# Redesigning a minibinder against a bacterial YkoF domain protein

This site asks a binder to solve two chemical problems at once. Aromatic and aliphatic side chains offer a surface to bury, but beside them runs a charged loop whose side chains and backbone need polar partners if they are to give up their water. The target is a bacterial protein annotated as containing a putative thiamin/hydroxymethyl pyrimidine-binding YkoF domain.

Target sequence: MVGAQISIYPLREKTLTDTLNIFWEELGKRGIKYEINSFATILWAEEDELFKFLNDVYKMMSSKNIVMVITLSNACPKVP

The starting design is a helical minibinder of 87 residues: LERQIRRLIRNFRRLKRYVRRVKRGANAEDKELARDIIREIDEHIDGLYELLADDGISEADLREKIAKHAIMHNVILLNANIIYAAQ

A model of the two together, with the target as the first chain:
């Protein structure tokens, strides 16, 4: 089980909100446990599931200019 | 939660005023980006008013939607700052 804190910043893109909606919709589709606070999206998944999700989402955004900030920890023993 | 929504509306209105000021000094390409940003701000404000009127939304769903608007406020602010810094 791995915990992650993720922030996505589209840069100089025409549709800023749509970029974040793509990310949040993909989380919902996969049934990944997540929480959203005012600053970031926090998620918990098995290691292989998490890295596959990150790879897929990053590739979905490959035509856009983004900064993706990812903090990963294996020291998150409990899902809320 | 109503107080949080109303505060966020005020923050988006303040952000819109800032973006309008930044737009005045921007080159033609960045003026167009700023115009798009202003449209997104208005859509977020409208969405927040819809949340105030939504009697059927669960507290959990409401908290999540508020958080998404708050994240987008910060994303928009970053982009406004990037346009400002380019001047």
């Amino acid at each position: 089980m791995v915990g992650a804190q993720i922030s996505i910043y589209p840069l100089r893109e025409k549709t800023l909100t749509d970029t974040l909606n793509i990310f949040w919709e993909e989380l919902g589709k996969r049934g990944i446990k997540y929480e959203i606070n005012s600053f970031a999206t926090i998620l918990w998944a098995e290691e292989d599931e998490l890295f596959k999700f990150l790879n897929d989402v990053y590739k979905m955004m490959s035509s856009k200019n983004i900064v993706m900030v990812i903090t990963l920890s294996n020291a998150c023993p409990k899902v809320p | 939660l109503e107080r949080q929504i109303r505060r966020l509306i005020r923050n988006f209105r303040r952000l819109k005023r800032y973006v309008r000021r930044v737009k005045r000094g921007a080159n033609a390409e960045d003026k167009e980006l700023a115009r798009d940003i202003i449209r997104e701000i208005d859509e977020h404000i409208d969405g927040l008013y819809e949340l105030l009127a939504d009697d059927g939304i669960s507290e959990a769903d409401l908290r999540e939607k508020i958080a998404k608007h708050a994240i987008m406020h910060n994303v928009i602010l970053l982009n406004a700052n990037i346009i400002y810094a380019a001047q």

All structures here are predicted, and every change in binding is calculated from them rather than measured. The binder meets the target with its second and third helices. Each trial makes a pair of replacements in the incumbent, the best design so far, and is judged against it.

Trial 1. D30E/R39K leaves predicted binding about the same. Both positions lie on binder helix 2, and both keep their charge. The longer glutamate forms the same salt bridge with target R12 as the aspartate, while K39 gives up a marginal contact with target K14. The bridge seems to accept either acid, and the starting design remains the incumbent.

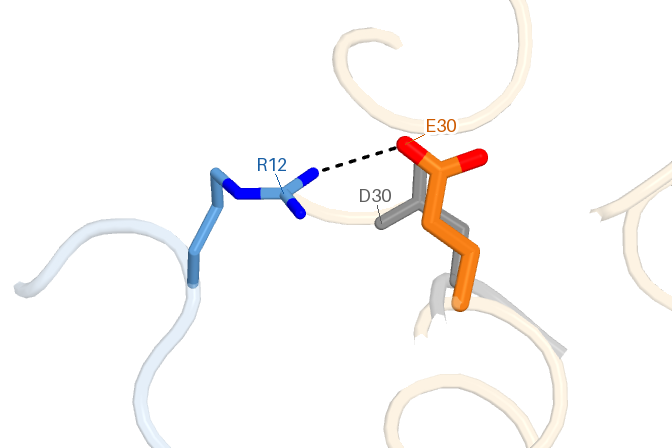
Binder replacement D30E beside target R12, with the old side chain in gray, the new one in orange and the target residue in blue. Throughout, dashed lines are the polar contacts of just the one model drawn; the text goes by what most predictions agree on, which may be fewer bonds.

Trial 2. E64L/K68Y is strongly disfavored by the calculation. On helix 3 of the incumbent, E64 hydrogen-bonds to target Y34 and lies against Y34 and I36, while binder K68 rests on target W24 and I36. Leucine cannot make that hydrogen bond, and tyrosine puts a rigid ring in place of a flexible chain. Either could matter, but the variant cannot be placed reliably on the target, so its contacts are unknown.

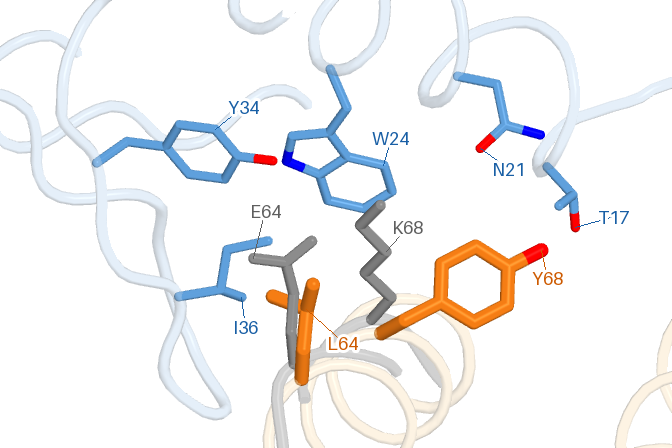
Binder replacements E64L/K68Y with target W24, Y34 and I36.

Trial 3. E40Y/A70E is expected to be a much weaker binder. E40, on binder helix 2, lies against target T15 and L16 and hydrogen-bonds to the backbone of L16 and T17 and to the T17 side chain. A carboxylate suits this spot, where a target helix begins and backbone amides typically need acceptors. Tyrosine instead engages target K14 and its backbone, and binder H44 loses its packing against target T17. On helix 3, E70 gains a hydrogen bond to target S38. The lost E40 network is the likelier cause.

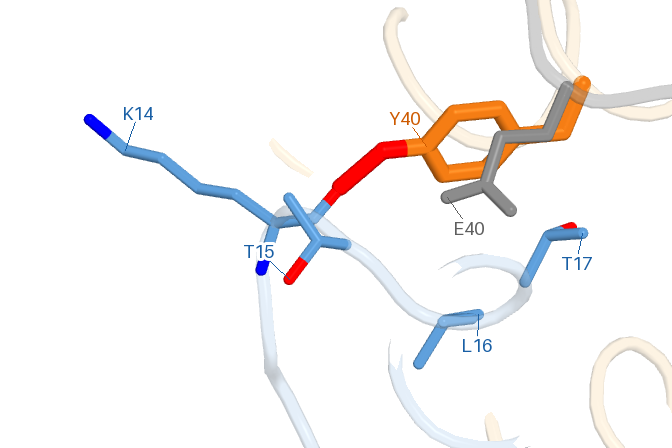
Binder replacement E40Y with target K14, T15, L16 and T17.

Trial 4. The calculation disfavors K68I/M72L. Both new helix 3 side chains keep their predecessors' partners: target W24 and I36 for position 68, and target L16, T17, L20 and W24 for position 72. The visible loss is elsewhere, in the packing of binder H44 against target T17. Branched side chains may follow this surface less well than lysine and methionine, though the contacts explain little.

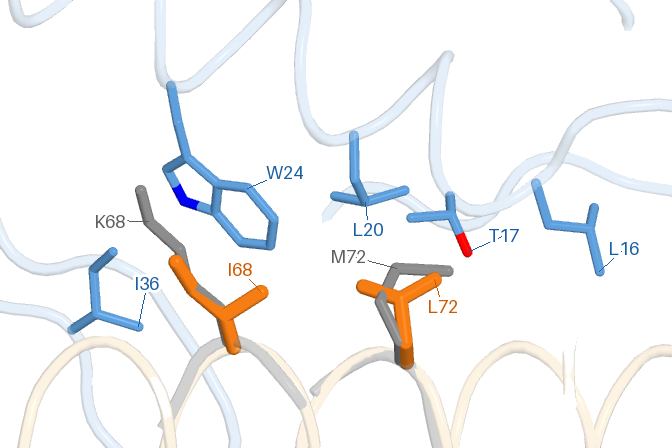
Binder replacements K68I/M72L with target L16, T17, L20, W24 and I36.

Trial 5. With V75T/I83Y, the design is expected to be a weaker binder. V75, on binder helix 3, nestles among target Y9, P10 and L16, whereas threonine, similar in shape but polar, keeps only P10. Farther along, Y83 settles against target R12 and binder I82 loses that contact. Binder E29 gains a salt bridge to target R12, and binder I37 reaches target L16. These gains plausibly fail to pay for a hydroxyl in a nonpolar patch.

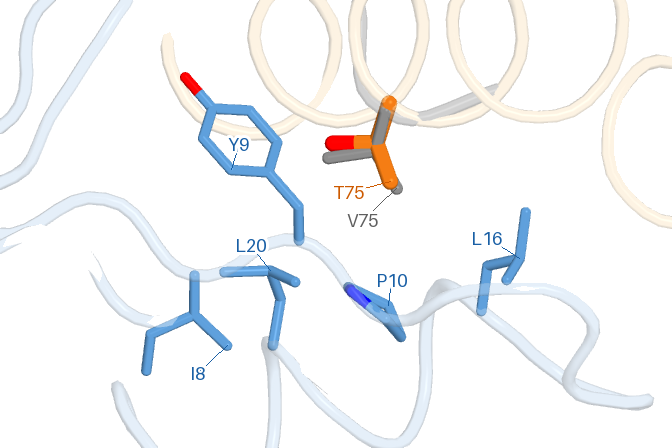
Binder replacement V75T with target Y9, P10 and L16.

Trial 6. E64Y/I83V is heavily disfavored by the calculation. Both positions are on binder helix 3. Like the glutamate, Y64 hydrogen-bonds to target Y34 and lies against Y34 and I36, and position 83 still just grazes target R12. Binder I71 even adds a contact with target I36. The contacts do not explain so large a loss.

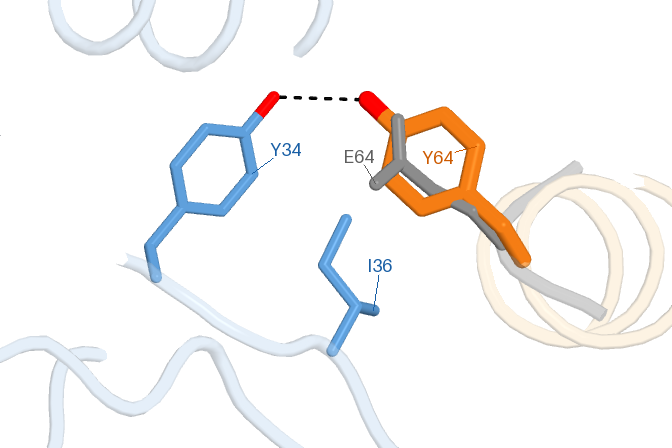
Binder replacement E64Y with target Y34 and I36.

Trial 7. H44Y/K68L is expected to be a far weaker binder. In the incumbent, H44 on helix 2 both touches and hydrogen-bonds to target T17, and K68 spans target W24 and I36. Tyrosine carries its polar group farther out than histidine, and leucine is shorter than lysine and uncharged, so both fits may suffer. The model finds no dependable arrangement of the complex in which to check this.

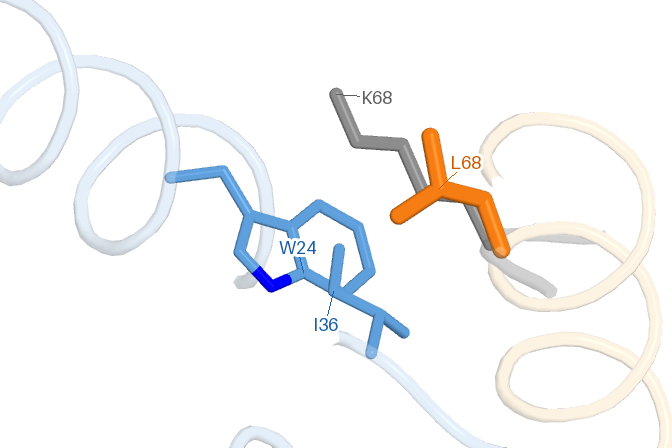
Binder replacement K68L with target W24 and I36.

Trial 8. The calculation strongly disfavors E40A/N74V. Alanine at binder position 40 makes no lasting contact, so the hydrogen bonds to target L16 and T17 disappear. On helix 3, position 74 merely trades a glancing approach to target S38 and F39 for one to Y9. Since a small residue at 40 fares as poorly as the large one in trial 3, the missing carboxylate looks a better explanation than crowding.

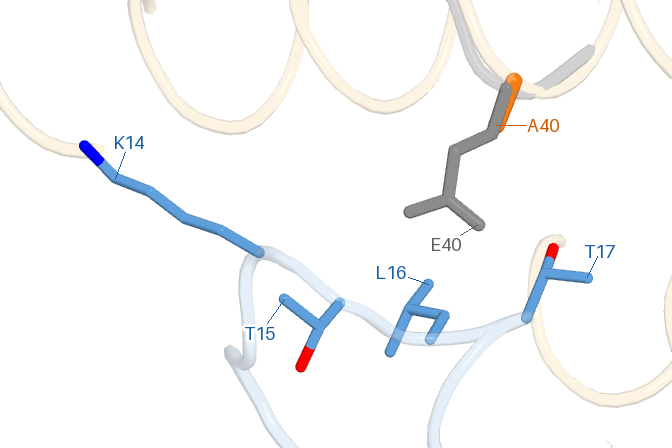
Binder replacement E40A with target T15, L16 and T17.

Trial 9. H44T/I71M is expected to give a much weaker binder. The incumbent's I71, on helix 3, fits between target W24 and the target stretch of S38, F39 and A40. Methionine is also hydrophobic but is longer and lacks the branch, while threonine at binder position 44 may be too short to reach target T17. The variant's placement is uncertain, and neither replacement can be singled out.

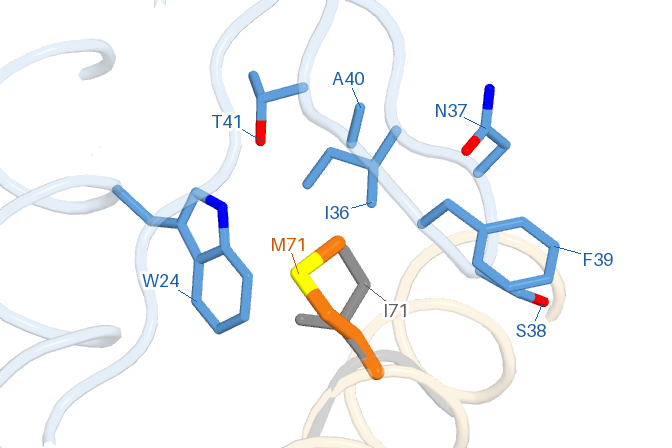
Binder replacement I71M with target W24, S38, F39 and A40.

Trial 10. L33N/M72Y is sharply disfavored by the calculation. On binder helix 2, asparagine loses the contact that leucine makes with target R12. Y72 keeps target T17, L20 and W24 as neighbors and adds hydrogen bonds to the backbone of T17, L20 and N21 and to the N21 side chain, but it leaves L16. Binder D36 gains a salt bridge to target K14, while binder H44 loses its packing against target T17. New polar bonds, which carry a cost in displaced water, apparently do not make up for the lost packing.

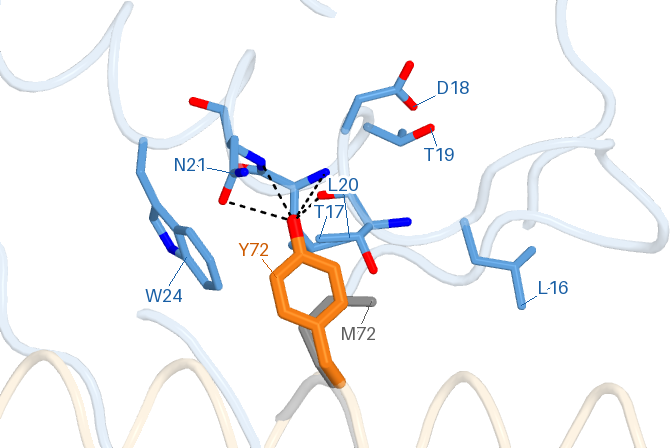
Binder replacement M72Y with target L16, T17, L20, N21 and W24.

Trial 11. With R39M/E40L, a far weaker binder is expected. M39 has no stable target partner. L40 still touches target L16 but cannot hydrogen-bond, and binder H44 lets go of target T17 altogether. New contacts from binder I71 to target L20 and from binder L78 to target L11 do not compensate. Hydrophobic bulk seems no substitute for the acid at position 40.

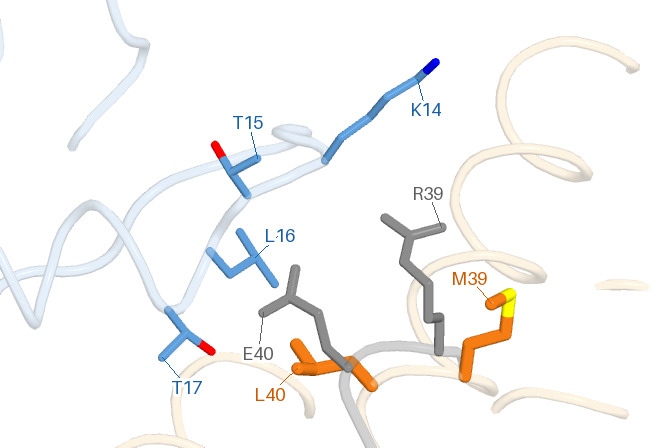
Binder replacements R39M/E40L with target K14, T15, L16 and T17.

Trial 12. The calculation heavily disfavors L33N/K68Y. The pair removes the leucine that lies against target R12 and the lysine that covers target W24 and I36, and no trustworthy binding geometry emerges. Each replacement has already appeared in a strongly disfavored pair, but never alone, so their shares remain unresolved.

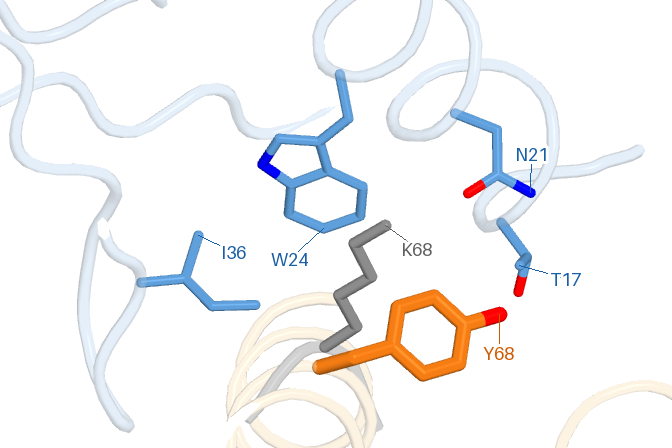
Binder replacement K68Y with target T17, N21, W24 and I36.

Trial 13. D36N/A86K is expected to be a stronger binder. On helix 2, N36 rests against target K14 much as the aspartate does. Near the end of helix 3, where alanine makes no lasting contact, K86 brings a positive charge close to target R12, which by itself should be unfavorable. However, binder E29 gains a salt bridge to that arginine. This indirect change may account for the gain, although the same bridge is not enough in trial 5. Both replacements enter the incumbent.

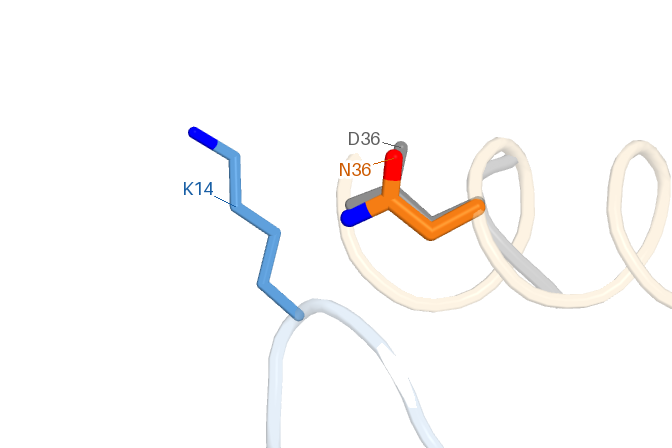
Binder replacement D36N with target K14.

Trial 14. E29Y/E40V is strongly disfavored by the calculation relative to the new incumbent. On helix 2, Y29 reduces the salt bridge with target R12 to a passing contact, and V40 only brushes target T17, with none of the glutamate's hydrogen bonds. Packing is also lost between binder H44 and target T17 and between binder V75 and target Y9. Binder N36 finds the backbone of target K14 and binder L78 reaches target L11, but losing the acids probably outweighs this.

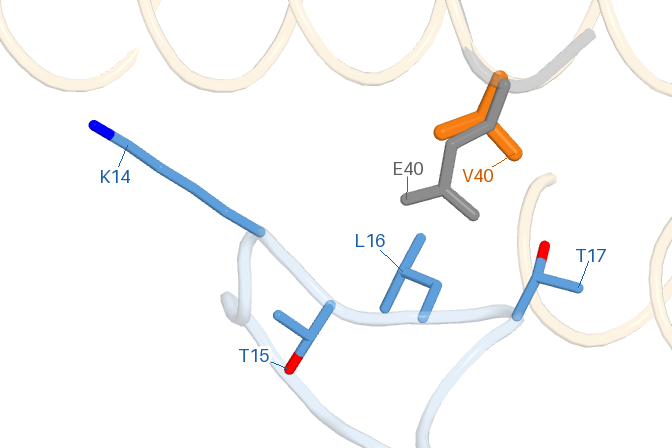
Binder replacement E40V with target K14, T15, L16 and T17.

Trial 15. The calculation favors D55E/I82L. Binder position 55 lies in a loop and holds no target contact with either acid. On helix 3, I82 leans on target R12, whereas L82 lies against target L11; meanwhile, binder N36 loses its contact with target K14. Pairing leucine with leucine is the more plausible source of the gain, though the loop replacement cannot be excluded. Both are carried forward.

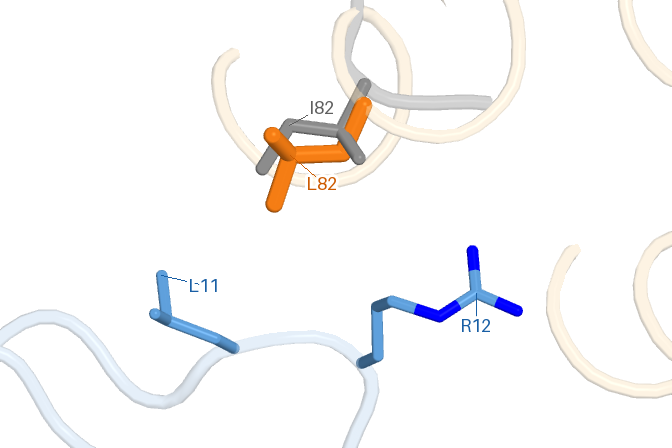
Binder replacement I82L with target L11 and R12.

Trial 16. K68F/I71V is expected to be a much weaker binder. On helix 3, F68 keeps target W24 but exchanges I36 for T17, and the shorter V71 no longer reaches target A40. Binder N74 gains a hydrogen bond to the backbone of target S38, but helix 2 suffers: E29 loses its bridge to target R12, and E40 and H44 lose their packing against target T15 and T17, respectively. Reshaping the contact around target W24 may shift how the whole binder sits.

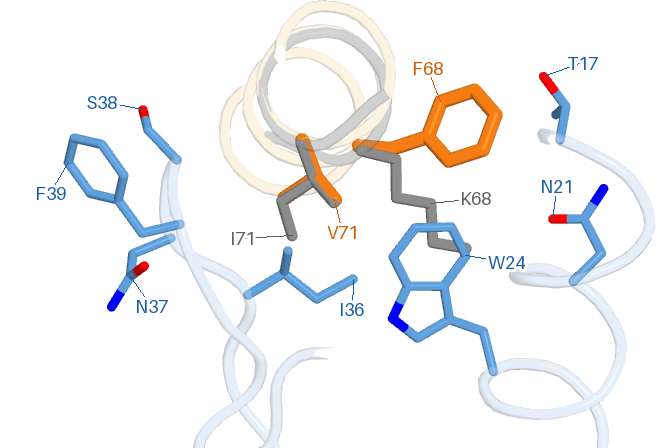
Binder replacements K68F/I71V with target T17, W24, I36, S38 and F39.

The best design is the incumbent from trial 15, which carries D36N/D55E/I82L/A86K. Its interface is predicted with confidence, and it is expected to be a much stronger binder than the starting design.

Final sequence: LERQIRRLIRNFRRLKRYVRRVKRGANAEDKELARNIIREIDEHIDGLYELLADEGISEADLREKIAKHAIMHNVILLNANLIYAKQ

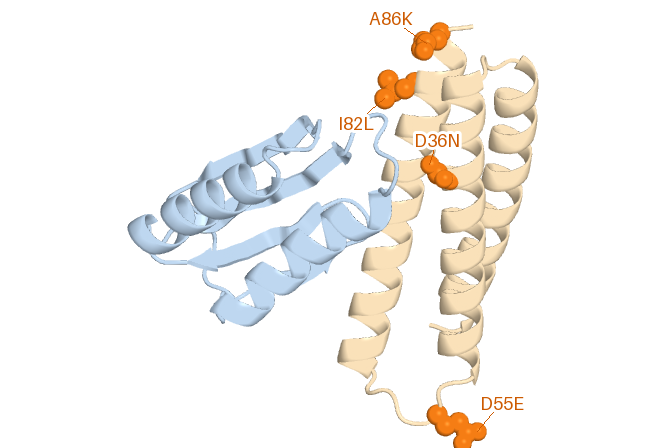
The final complex, with the target in pale blue, the binder in pale orange and the side chains that differ from the start as orange spheres.

The predictions favor a polar anchor on binder helix 2. E40 supplies a carboxylate to the start of the target helix at L16 and T17, with binder H44 also bonding to T17. Every pair that puts tyrosine, alanine, leucine or valine at 40, or replaces H44, is strongly disfavored. Around target R12, the preferred design has acids at binder positions 29 and 30, either acid apparently serving at 30, and leucine at 33.

On helix 3, the predictions favor a close fit of shape: K68, I71 and M72 around target W24, nonpolar V75 against target Y9 and P10, and E64 beside target Y34. Binder N79 hydrogen-bonds to the backbone of target P10 and R12, although no trial tests it. Because replacements come in pairs, individual preferences are inferences, but the calculation argues against aromatic rings at 64, 68 and 72, against resizing I71, and against polar residues at 33 and 75. The predicted gains come with this core left intact and the margins adjusted, including a leucine at binder position 82 that meets target L11.